The target is a DinB-like domain-containing protein from Chloroflexota, and the sequence used here may be just one domain of it.

Target sequence: MATAAEMRQQLAANRAAFKEALSALGGKWEQAAPDDEWTPRKVAEHAIGADVLFSTRCLEAMQSKPSEWERKPLENLDTALATLDAATAIADRAYRYVEDHDLLKMGNPVTDTYPKNVGGILQNAIDHLAEHTATLKKRA

The site spanned both helices and loops. The target's helices supplied K42, H46, A50, L53, F54, H128 and E131, while its loops supplied D35, D36, E37, W38, R71 and the stretch from V110 to T113.

The binder was an antibody Fv, with residues numbered sequentially along the heavy and light chains rather than by an antibody convention.

Starting design: VH: EVKLVESGGDLVKPGGSLKLSCAASGFTFSDYYMSWVRQTPDKRLEWVATISPDGNKKYYPDSVKGRFTISRDNAKNTLYLQIDSLKSEDTAIYFCARLATSGVFRYWGQGTSVTVSS VL: DIVMTQSPATLSVTPGDRVSLSCRASQTIYDQLHWYQQKSHESPRLLIKFASELASGIPSRFSGSGSGSDFTLSINSVEPEDVGVYYCQNYNFYPITFGGGTKLEIK

Modelled complex:
Amino acid sequence: MATAAEMRQQLAANRAAFKEALSALGGKWEQAAPDDEWTPRKVAEHAIGADVLFSTRCLEAMQSKPSEWERKPLENLDTALATLDAATAIADRAYRYVEDHDLLKMGNPVTDTYPKNVGGILQNAIDHLAEHTATLKKRA
Amino acid sequence: EVKLVESGGDLVKPGGSLKLSCAASGFTFSDYYMSWVRQTPDKRLEWVATISPDGNKKYYPDSVKGRFTISRDNAKNTLYLQIDSLKSEDTAIYFCARLATSGVFRYWGQGTSVTVSS
Amino acid sequence: DIVMTQSPATLSVTPGDRVSLSCRASQTIYDQLHWYQQKSHESPRLLIKFASELASGIPSRFSGSGSGSDFTLSINSVEPEDVGVYYCQNYNFYPITFGGGTKLEIK
Repeated sequence: MATAAEMRQQLAANRAAFKEALSALGGKWEQAAPDDEWTPRKVAEHAIGADVLFSTRCLEAMQSKPSEWERKPLENLDTALATLDAATAIADRAYRYVEDHDLLKMGNPVTDTYPKNVGGILQNAIDHLAEHTATLKKRA
Repeated sequence: EVKLVESGGDLVKPGGSLKLSCAASGFTFSDYYMSWVRQTPDKRLEWVATISPDGNKKYYPDSVKGRFTISRDNAKNTLYLQIDSLKSEDTAIYFCARLATSGVFRYWGQGTSVTVSS
Repeated sequence: DIVMTQSPATLSVTPGDRVSLSCRASQTIYDQLHWYQQKSHESPRLLIKFASELASGIPSRFSGSGSGSDFTLSINSVEPEDVGVYYCQNYNFYPITFGGGTKLEIK
């Protein structure tokens, strides 16, 4: 079973990988995708929004006040990178103080296949970032 | 040409079980998410299940969770929906649909009719 | 869950009319909204993806607009073949949700 520290490390690593994949897009930001799939812009809008949602769910489970967050269109890659940096600050606040004994606290991941606790929220966030990083790498 | 053909709809009693099938052709079935969407008699559309290409991730709304099981056999290009503990509100036309990960349903089958009646 | 609210429930028009069908999401979904047409005894058919992108094979009299939470499907000159029910659909996270539909009728 992963420790809270291991999960925080993995989440940070996955967020860094996502940022790297996002940065590598360059002029492909709005490149059309096959088979009705998301463009890189839509992937980023979804993935960053989800990252903030997981952070919010974790803060609620830890009985802390969630940060205010306004969903805005990501008009260009620079805006997306800046928005990801803002989301990272929220994630740092949400996960920084999570310890092993907190992982079993009642909480609500976004995807029902995860345990209904803080550990489940963290694992949902870890996997979600990895999934969308892989998608962005296919587009680069 | 993409083609989705549902079968297995029937008249069943409450508490019963039913397994729906969807035969897929015209595309590489194992590359795509697949879903079941039902249309109730009042014409409302309700998503009821999604399965990932490799079959390892399955998603359901709360209204059917625990009673519905989506599955696939990629070797046979076939999607399935097992419906247990049938209720009258499960009466609907069940459509098989190919789902983009973006949430777009480009291709739909013709549907198979399930009626739950005593 | 994101609730999708469509209005009006029924719209009765004369061929050649310009019509607009409304869809509202209970929270912002960016442009992650898709429109479907269902004619009598048929399965749904994709019309518009991502709020405004016309699907291949769909006549140019159909168009979509909006972003955020308020969306509109427009038909700039209704034809008799357009009779049917129109659904909006969102995907942000599961569950995937549909609007209740707008029935388009010809007088």

Every structure and binding outcome described here was computed, and none was measured. Each step made one or more substitutions in the incumbent, the best design up to that point, and compared the variant with it.

The first step, heavy R106Y, was predicted to diminish binding sharply. The arginine, in CDR-H3, had formed a salt bridge with target D36, and with tyrosine in its place no reliable complex emerged. Tyrosine can donate a hydrogen bond but has no positive charge to offer a carboxylate, so losing the ion pair was a plausible cause. The starting design remained the incumbent.

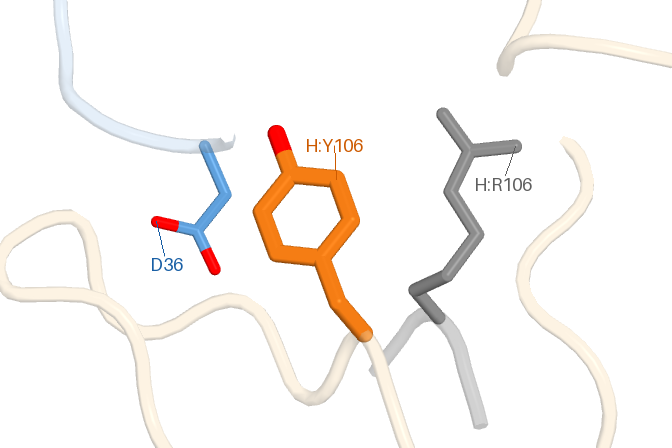
Heavy R106Y beside target D36, with the old side chain in gray, the new one in orange and target residues in blue. In every panel, a dashed line is a polar contact in that particular model; the text goes by what most predictions agree on, which may be fewer bonds.

Light Y91V came out behind in the prediction and was dropped. This CDR-L3 tyrosine had rested against target W38, whereas valine made no consistent contact, presumably being too short to reach the indole ring. Light Y30 also lost touch with target K72 and P73, and light D31 lost its salt bridge to target R41, so the change was not confined to one position.

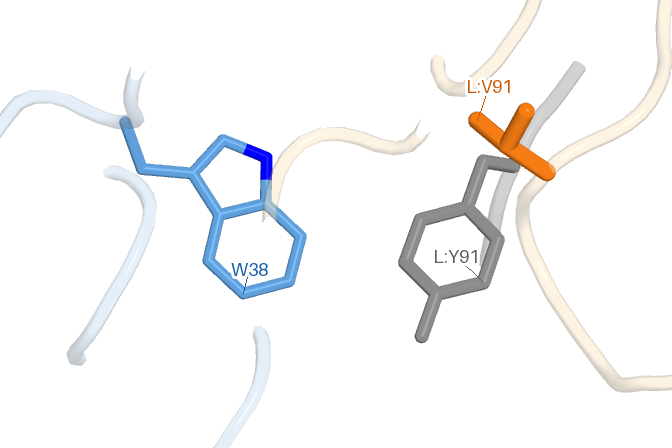
Light Y91V with target W38.

The pair heavy A100I/light Y30A fell far behind in the prediction and was discarded. Heavy A100 had sat against target D36. Light Y30, in CDR-L1, had lain across target E45, R71, K72 and P73 and hydrogen-bonded to the K72 backbone. The variant could not be placed on the target with confidence. Isoleucine may have crowded the acidic loop, or alanine may have given up too much surface, but the paired test could not separate these possibilities.

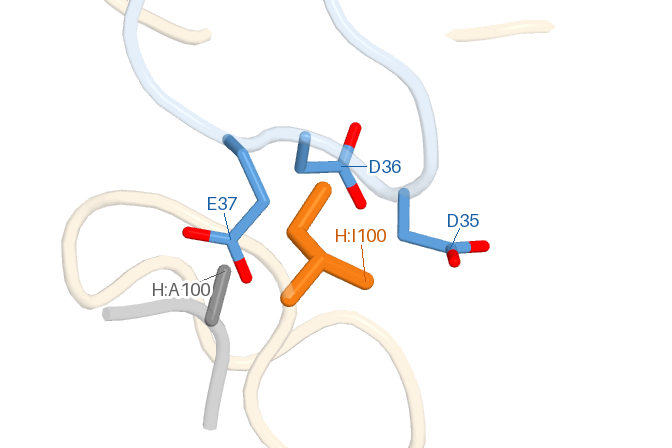
Heavy A100I near target D35, D36 and E37, with the variant laid onto the earlier design's pose.

Heavy T101S/light Q32Y was predicted to diminish binding greatly, leaving the incumbent in place. Heavy T101 had touched target E37 and hydrogen-bonded to it through both backbone and side chain, while light Q32 had packed against target W38 and hydrogen-bonded to it. No dependable binding mode was found afterward. Serine keeps threonine's hydroxyl, whereas tyrosine swaps a flexible amide for a bulky ring. That made the light substitution the more obvious suspect, although neither was tested alone.

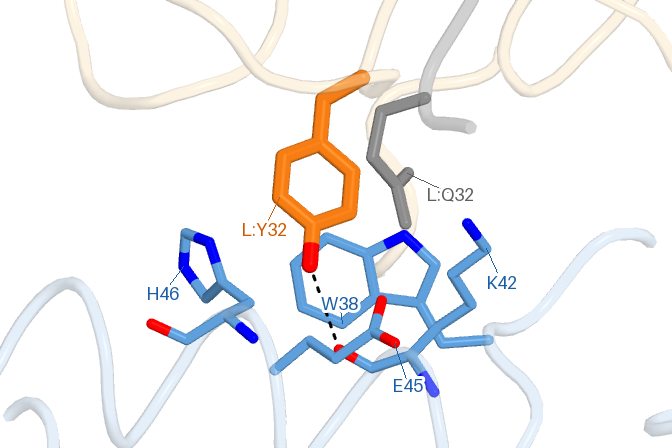
Light Q32Y among target W38, K42, E45 and H46.

With heavy T101H/S102I, the design came out far behind in the prediction and was set aside. Next to the threonine's contacts with target E37, heavy S102 had hydrogen-bonded to the backbone of target D36 and nestled against E37 and W38. The variant had no well-defined placement. Isoleucine cannot make a side-chain hydrogen bond, and enlarging both neighbors may have left CDR-H3 unable to fit so close to the target loop.

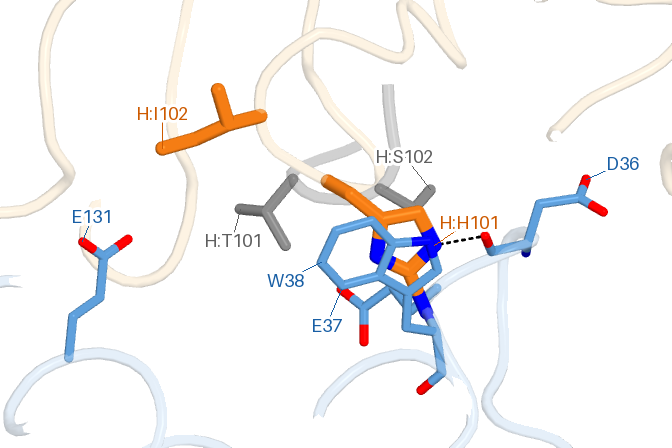
Heavy T101H/S102I with target D36, E37, W38 and E131.

Heavy Y59G left predicted binding about the same, so the incumbent stayed. The CDR-H2 tyrosine had leaned on target T111, and glycine made no lasting contact. Packing of heavy K65 against target D112, and of light Y30 against target K72 and P73, also disappeared. That a whole aromatic side chain could go with so little effect suggested that these contacts contributed little.

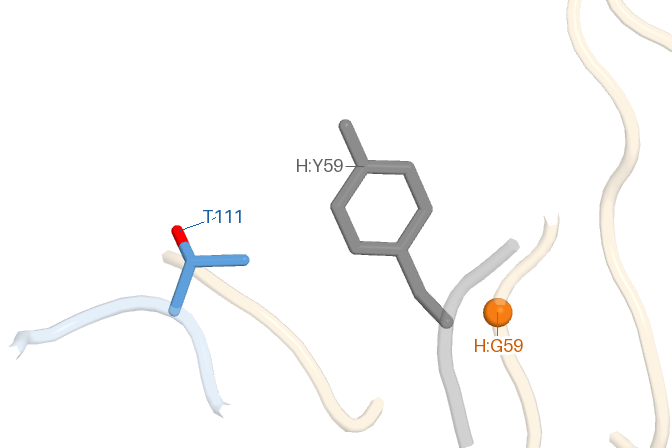
Heavy Y59G next to target T111.

Light Y30F came out level in the prediction and was not adopted. Phenylalanine still covered target E45, R71 and K72, but it lacked the hydrogen bond to the K72 backbone and the contact with P73. Since the two side chains differ only by a hydroxyl, that group appeared dispensable here.

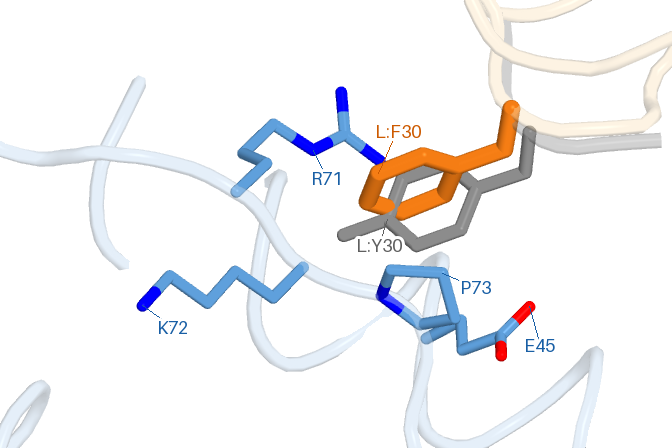
Light Y30F against target E45, R71, K72 and P73.

A large drop in predicted binding followed light K49Y, and it was rejected. Although it belongs to the framework, this lysine had lain against target D36 and formed a salt bridge with it. The tyrosine variant yielded no trustworthy complex. As at heavy 106, a neutral ring had replaced a positive partner of D36, and both the missing charge and the added bulk could have contributed.

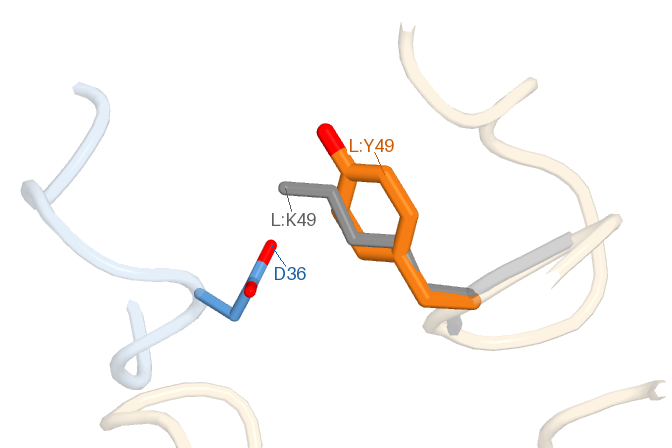
Light K49Y near target D36, with the variant superimposed on the earlier design's pose.

Heavy Y32F/light D31S made no appreciable difference in the prediction, and the incumbent was retained. In CDR-H1, phenylalanine kept the tyrosine's packing against target D35 but not its hydrogen bond. Light D31 had formed salt bridges with target R41 and K42 while sitting near the like-charged E45, and serine made no persistent contact. Relief of that repulsion may have offset the lost attraction, or the two substitutions may have masked each other.

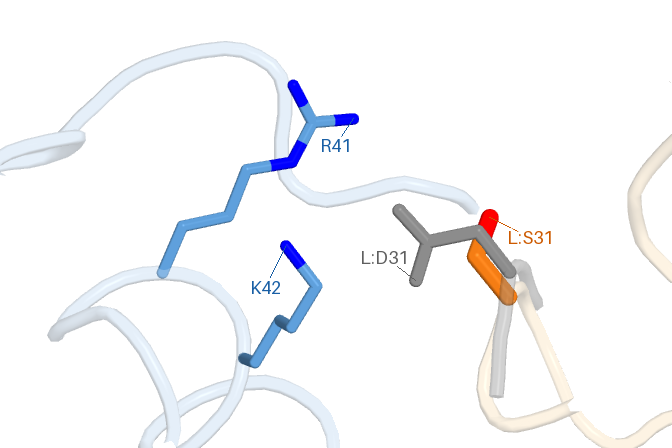
Light D31S with target R41 and K42.

Heavy S102A was predicted to diminish binding and was not kept. Alanine still touched target E37 and W38, but without a hydroxyl it could not hydrogen-bond to the D36 backbone. Light Y30 again let go of target K72 and P73, and light D31 of target R41. Because the local packing survived, the result suggested that the serine's hydrogen bond helped hold CDR-H3 against the loop.

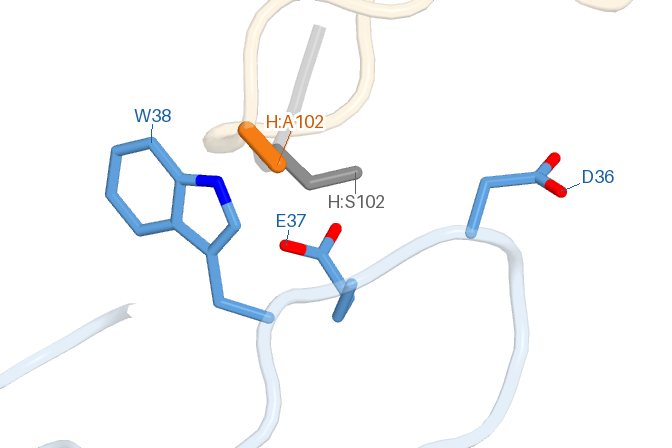
Heavy S102A beside target D36, E37 and W38.

Heavy P53E/T101K came out ahead in the prediction and became the incumbent. Heavy 53, in CDR-H2, had no regular target contact as either proline or glutamate. Heavy K101 kept the backbone hydrogen bond to target E37 but gave up the threonine's other contacts, and heavy S102 gained a backbone hydrogen bond to E37. A positive charge could suit this acidic region, although no salt bridge from the lysine appeared, and neither substitution could be credited alone. The light-chain contacts with target K72, P73 and R41 were lost here too, which made them an unlikely explanation for the earlier setbacks.

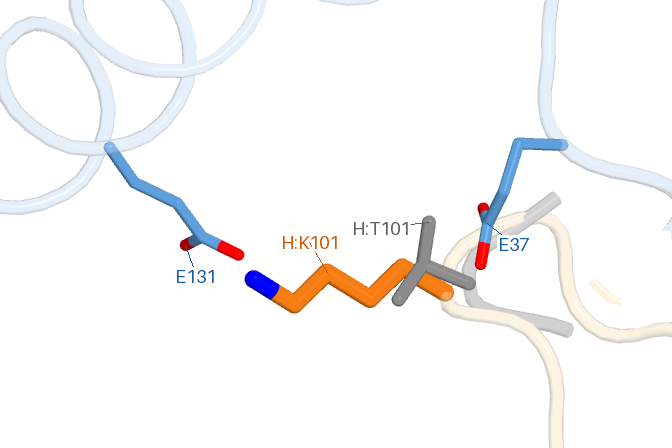
Heavy T101K with target E37 and E131.

Added to that design, light P95R was predicted to boost binding and was carried forward. The CDR-L3 proline had not engaged the target, but arginine formed a salt bridge with target D112. Its neighbors also gained contacts, with light F93 packing against target H128 and light Y94 hydrogen-bonding to target E131. Besides supplying a complementary charge, replacing the rigid proline may have let the loop settle differently. Light Y91 no longer packed against target W38, so that contact was apparently not essential in the new arrangement.

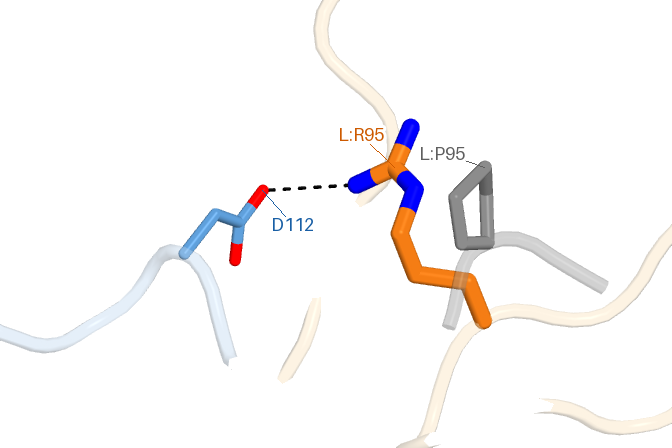
Light P95R and target D112.

Predicted binding was essentially unchanged by heavy V104I/light L54S, and the incumbent stood. Isoleucine in CDR-H3 touched target D36 just as valine had, while light 54, in CDR-L2, stayed out of steady contact before and after. There seemed to be room for the extra carbon at heavy 104, but no evident benefit from it.

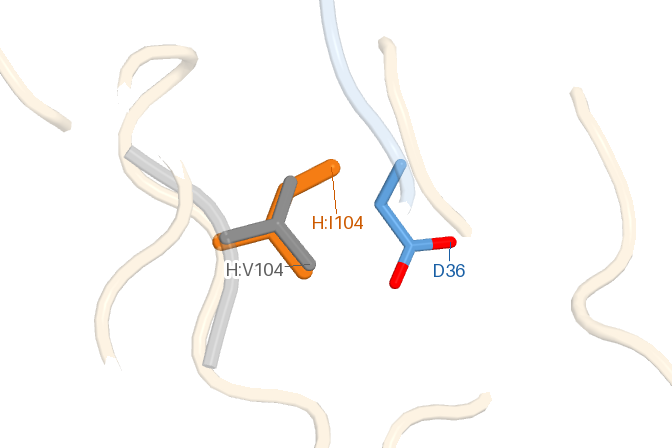
Heavy V104I against target D36.

Light Y30K/K49P came out behind in the prediction and was passed over. Light Y30 had been packing against target R71, and lysine put a like charge beside that arginine. Proline at light 49 lost the salt bridge to target D36 and only grazed D35. Heavy R98 switched its salt bridge from target D35 to D36, while the hydrogen bonds from heavy Y32 to target D35 and heavy K101 to target E37 vanished. New links from heavy Y33 to target E131 and heavy K57 to target D127 evidently did not compensate. Unlike K49Y, this variant retained a modelled complex, so charge loss alone may not explain that earlier collapse.

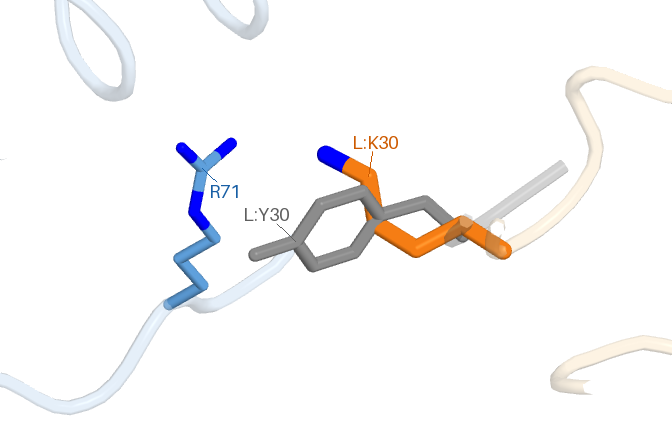
Light Y30K next to target R71.

Light F93L/Y94W was predicted to diminish binding severely and was rejected. Light F93 had spread across target H46, A50, L53, V110 and H128, whereas leucine reached only V110. Tryptophan at light 94 lost the tyrosine's hydrogen bond to target E131 and found no stable replacement. The broad phenyl ring and the neighboring hydroxyl probably suited this patch better, though their shares of the loss were unresolved.

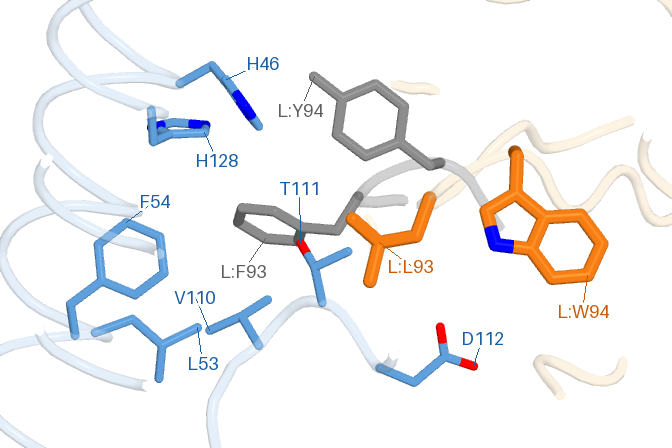
Light F93L/Y94W with target H46, L53, F54, V110, T111, D112 and H128.

Heavy S102P/light Y94H came out far behind in the prediction and did not replace the incumbent. Histidine preserved a hydrogen bond to target E131 and also packed against it. Proline still touched target E37 and W38, but, having neither a hydroxyl nor a backbone NH, it lost the serine's hydrogen bonds to D36 and E37. The binder shifted, breaking the contacts of heavy K101, Y59 and K65 with target E37, T113 and D112, respectively. Heavy E53 gained a salt bridge to target K138, and light D1 made a backbone hydrogen bond to target D112 while bringing a like charge close. Given the alanine result, proline was the likelier cause, though it was not isolated.

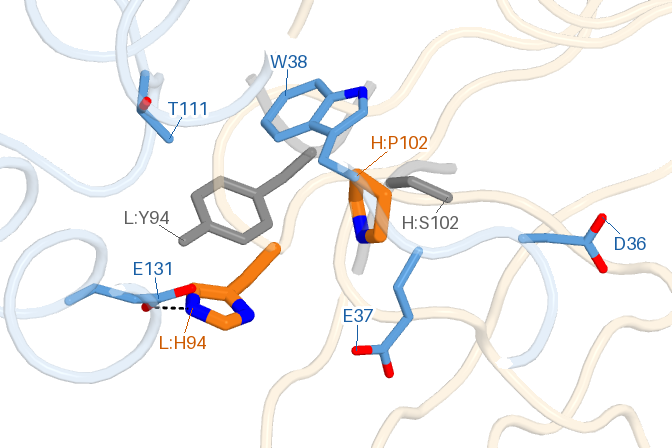
Heavy S102P/light Y94H with target D36, E37, W38, T111 and E131.

The best design overall combined heavy P53E/T101K with light P95R. It came out far ahead of the start in the prediction, with a confidently modelled interface.

Final design: VH: EVKLVESGGDLVKPGGSLKLSCAASGFTFSDYYMSWVRQTPDKRLEWVATISEDGNKKYYPDSVKGRFTISRDNAKNTLYLQIDSLKSEDTAIYFCARLAKSGVFRYWGQGTSVTVSS VL: DIVMTQSPATLSVTPGDRVSLSCRASQTIYDQLHWYQQKSHESPRLLIKFASELASGIPSRFSGSGSGSDFTLSINSVEPEDVGVYYCQNYNFYRITFGGGTKLEIK

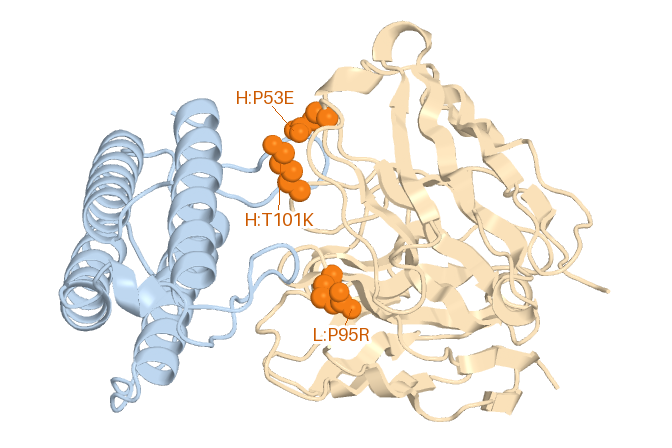
The whole final complex, with the target in pale blue, the binder in pale orange and side chains that differ from the start as orange spheres.

Against this target, the predictions favored positive side chains facing its acidic loops: heavy R106 and light K49 at target D36, and light R95 at target D112. Heavy R98 and K65 also paired with target D35 and D112, though neither was varied. Close to target D36 and E37, they favored a small hydrogen-bonding serine at heavy 102, with lysine at heavy 101 supported only alongside heavy E53. In CDR-L3, they favored tyrosine over valine at light 91 and, as a pair, F93 on the helical patch with Y94 reaching target E131. The heavy Y59 side chain and the light Y30 hydroxyl seemed to matter little. The changes to avoid were neutral rings in place of the charged partners of target D36 and nonpolar residues at heavy 102. On the weaker evidence of paired substitutions, the predictions also argued against extra bulk at heavy 100 or light 32 and a positive charge beside target R71.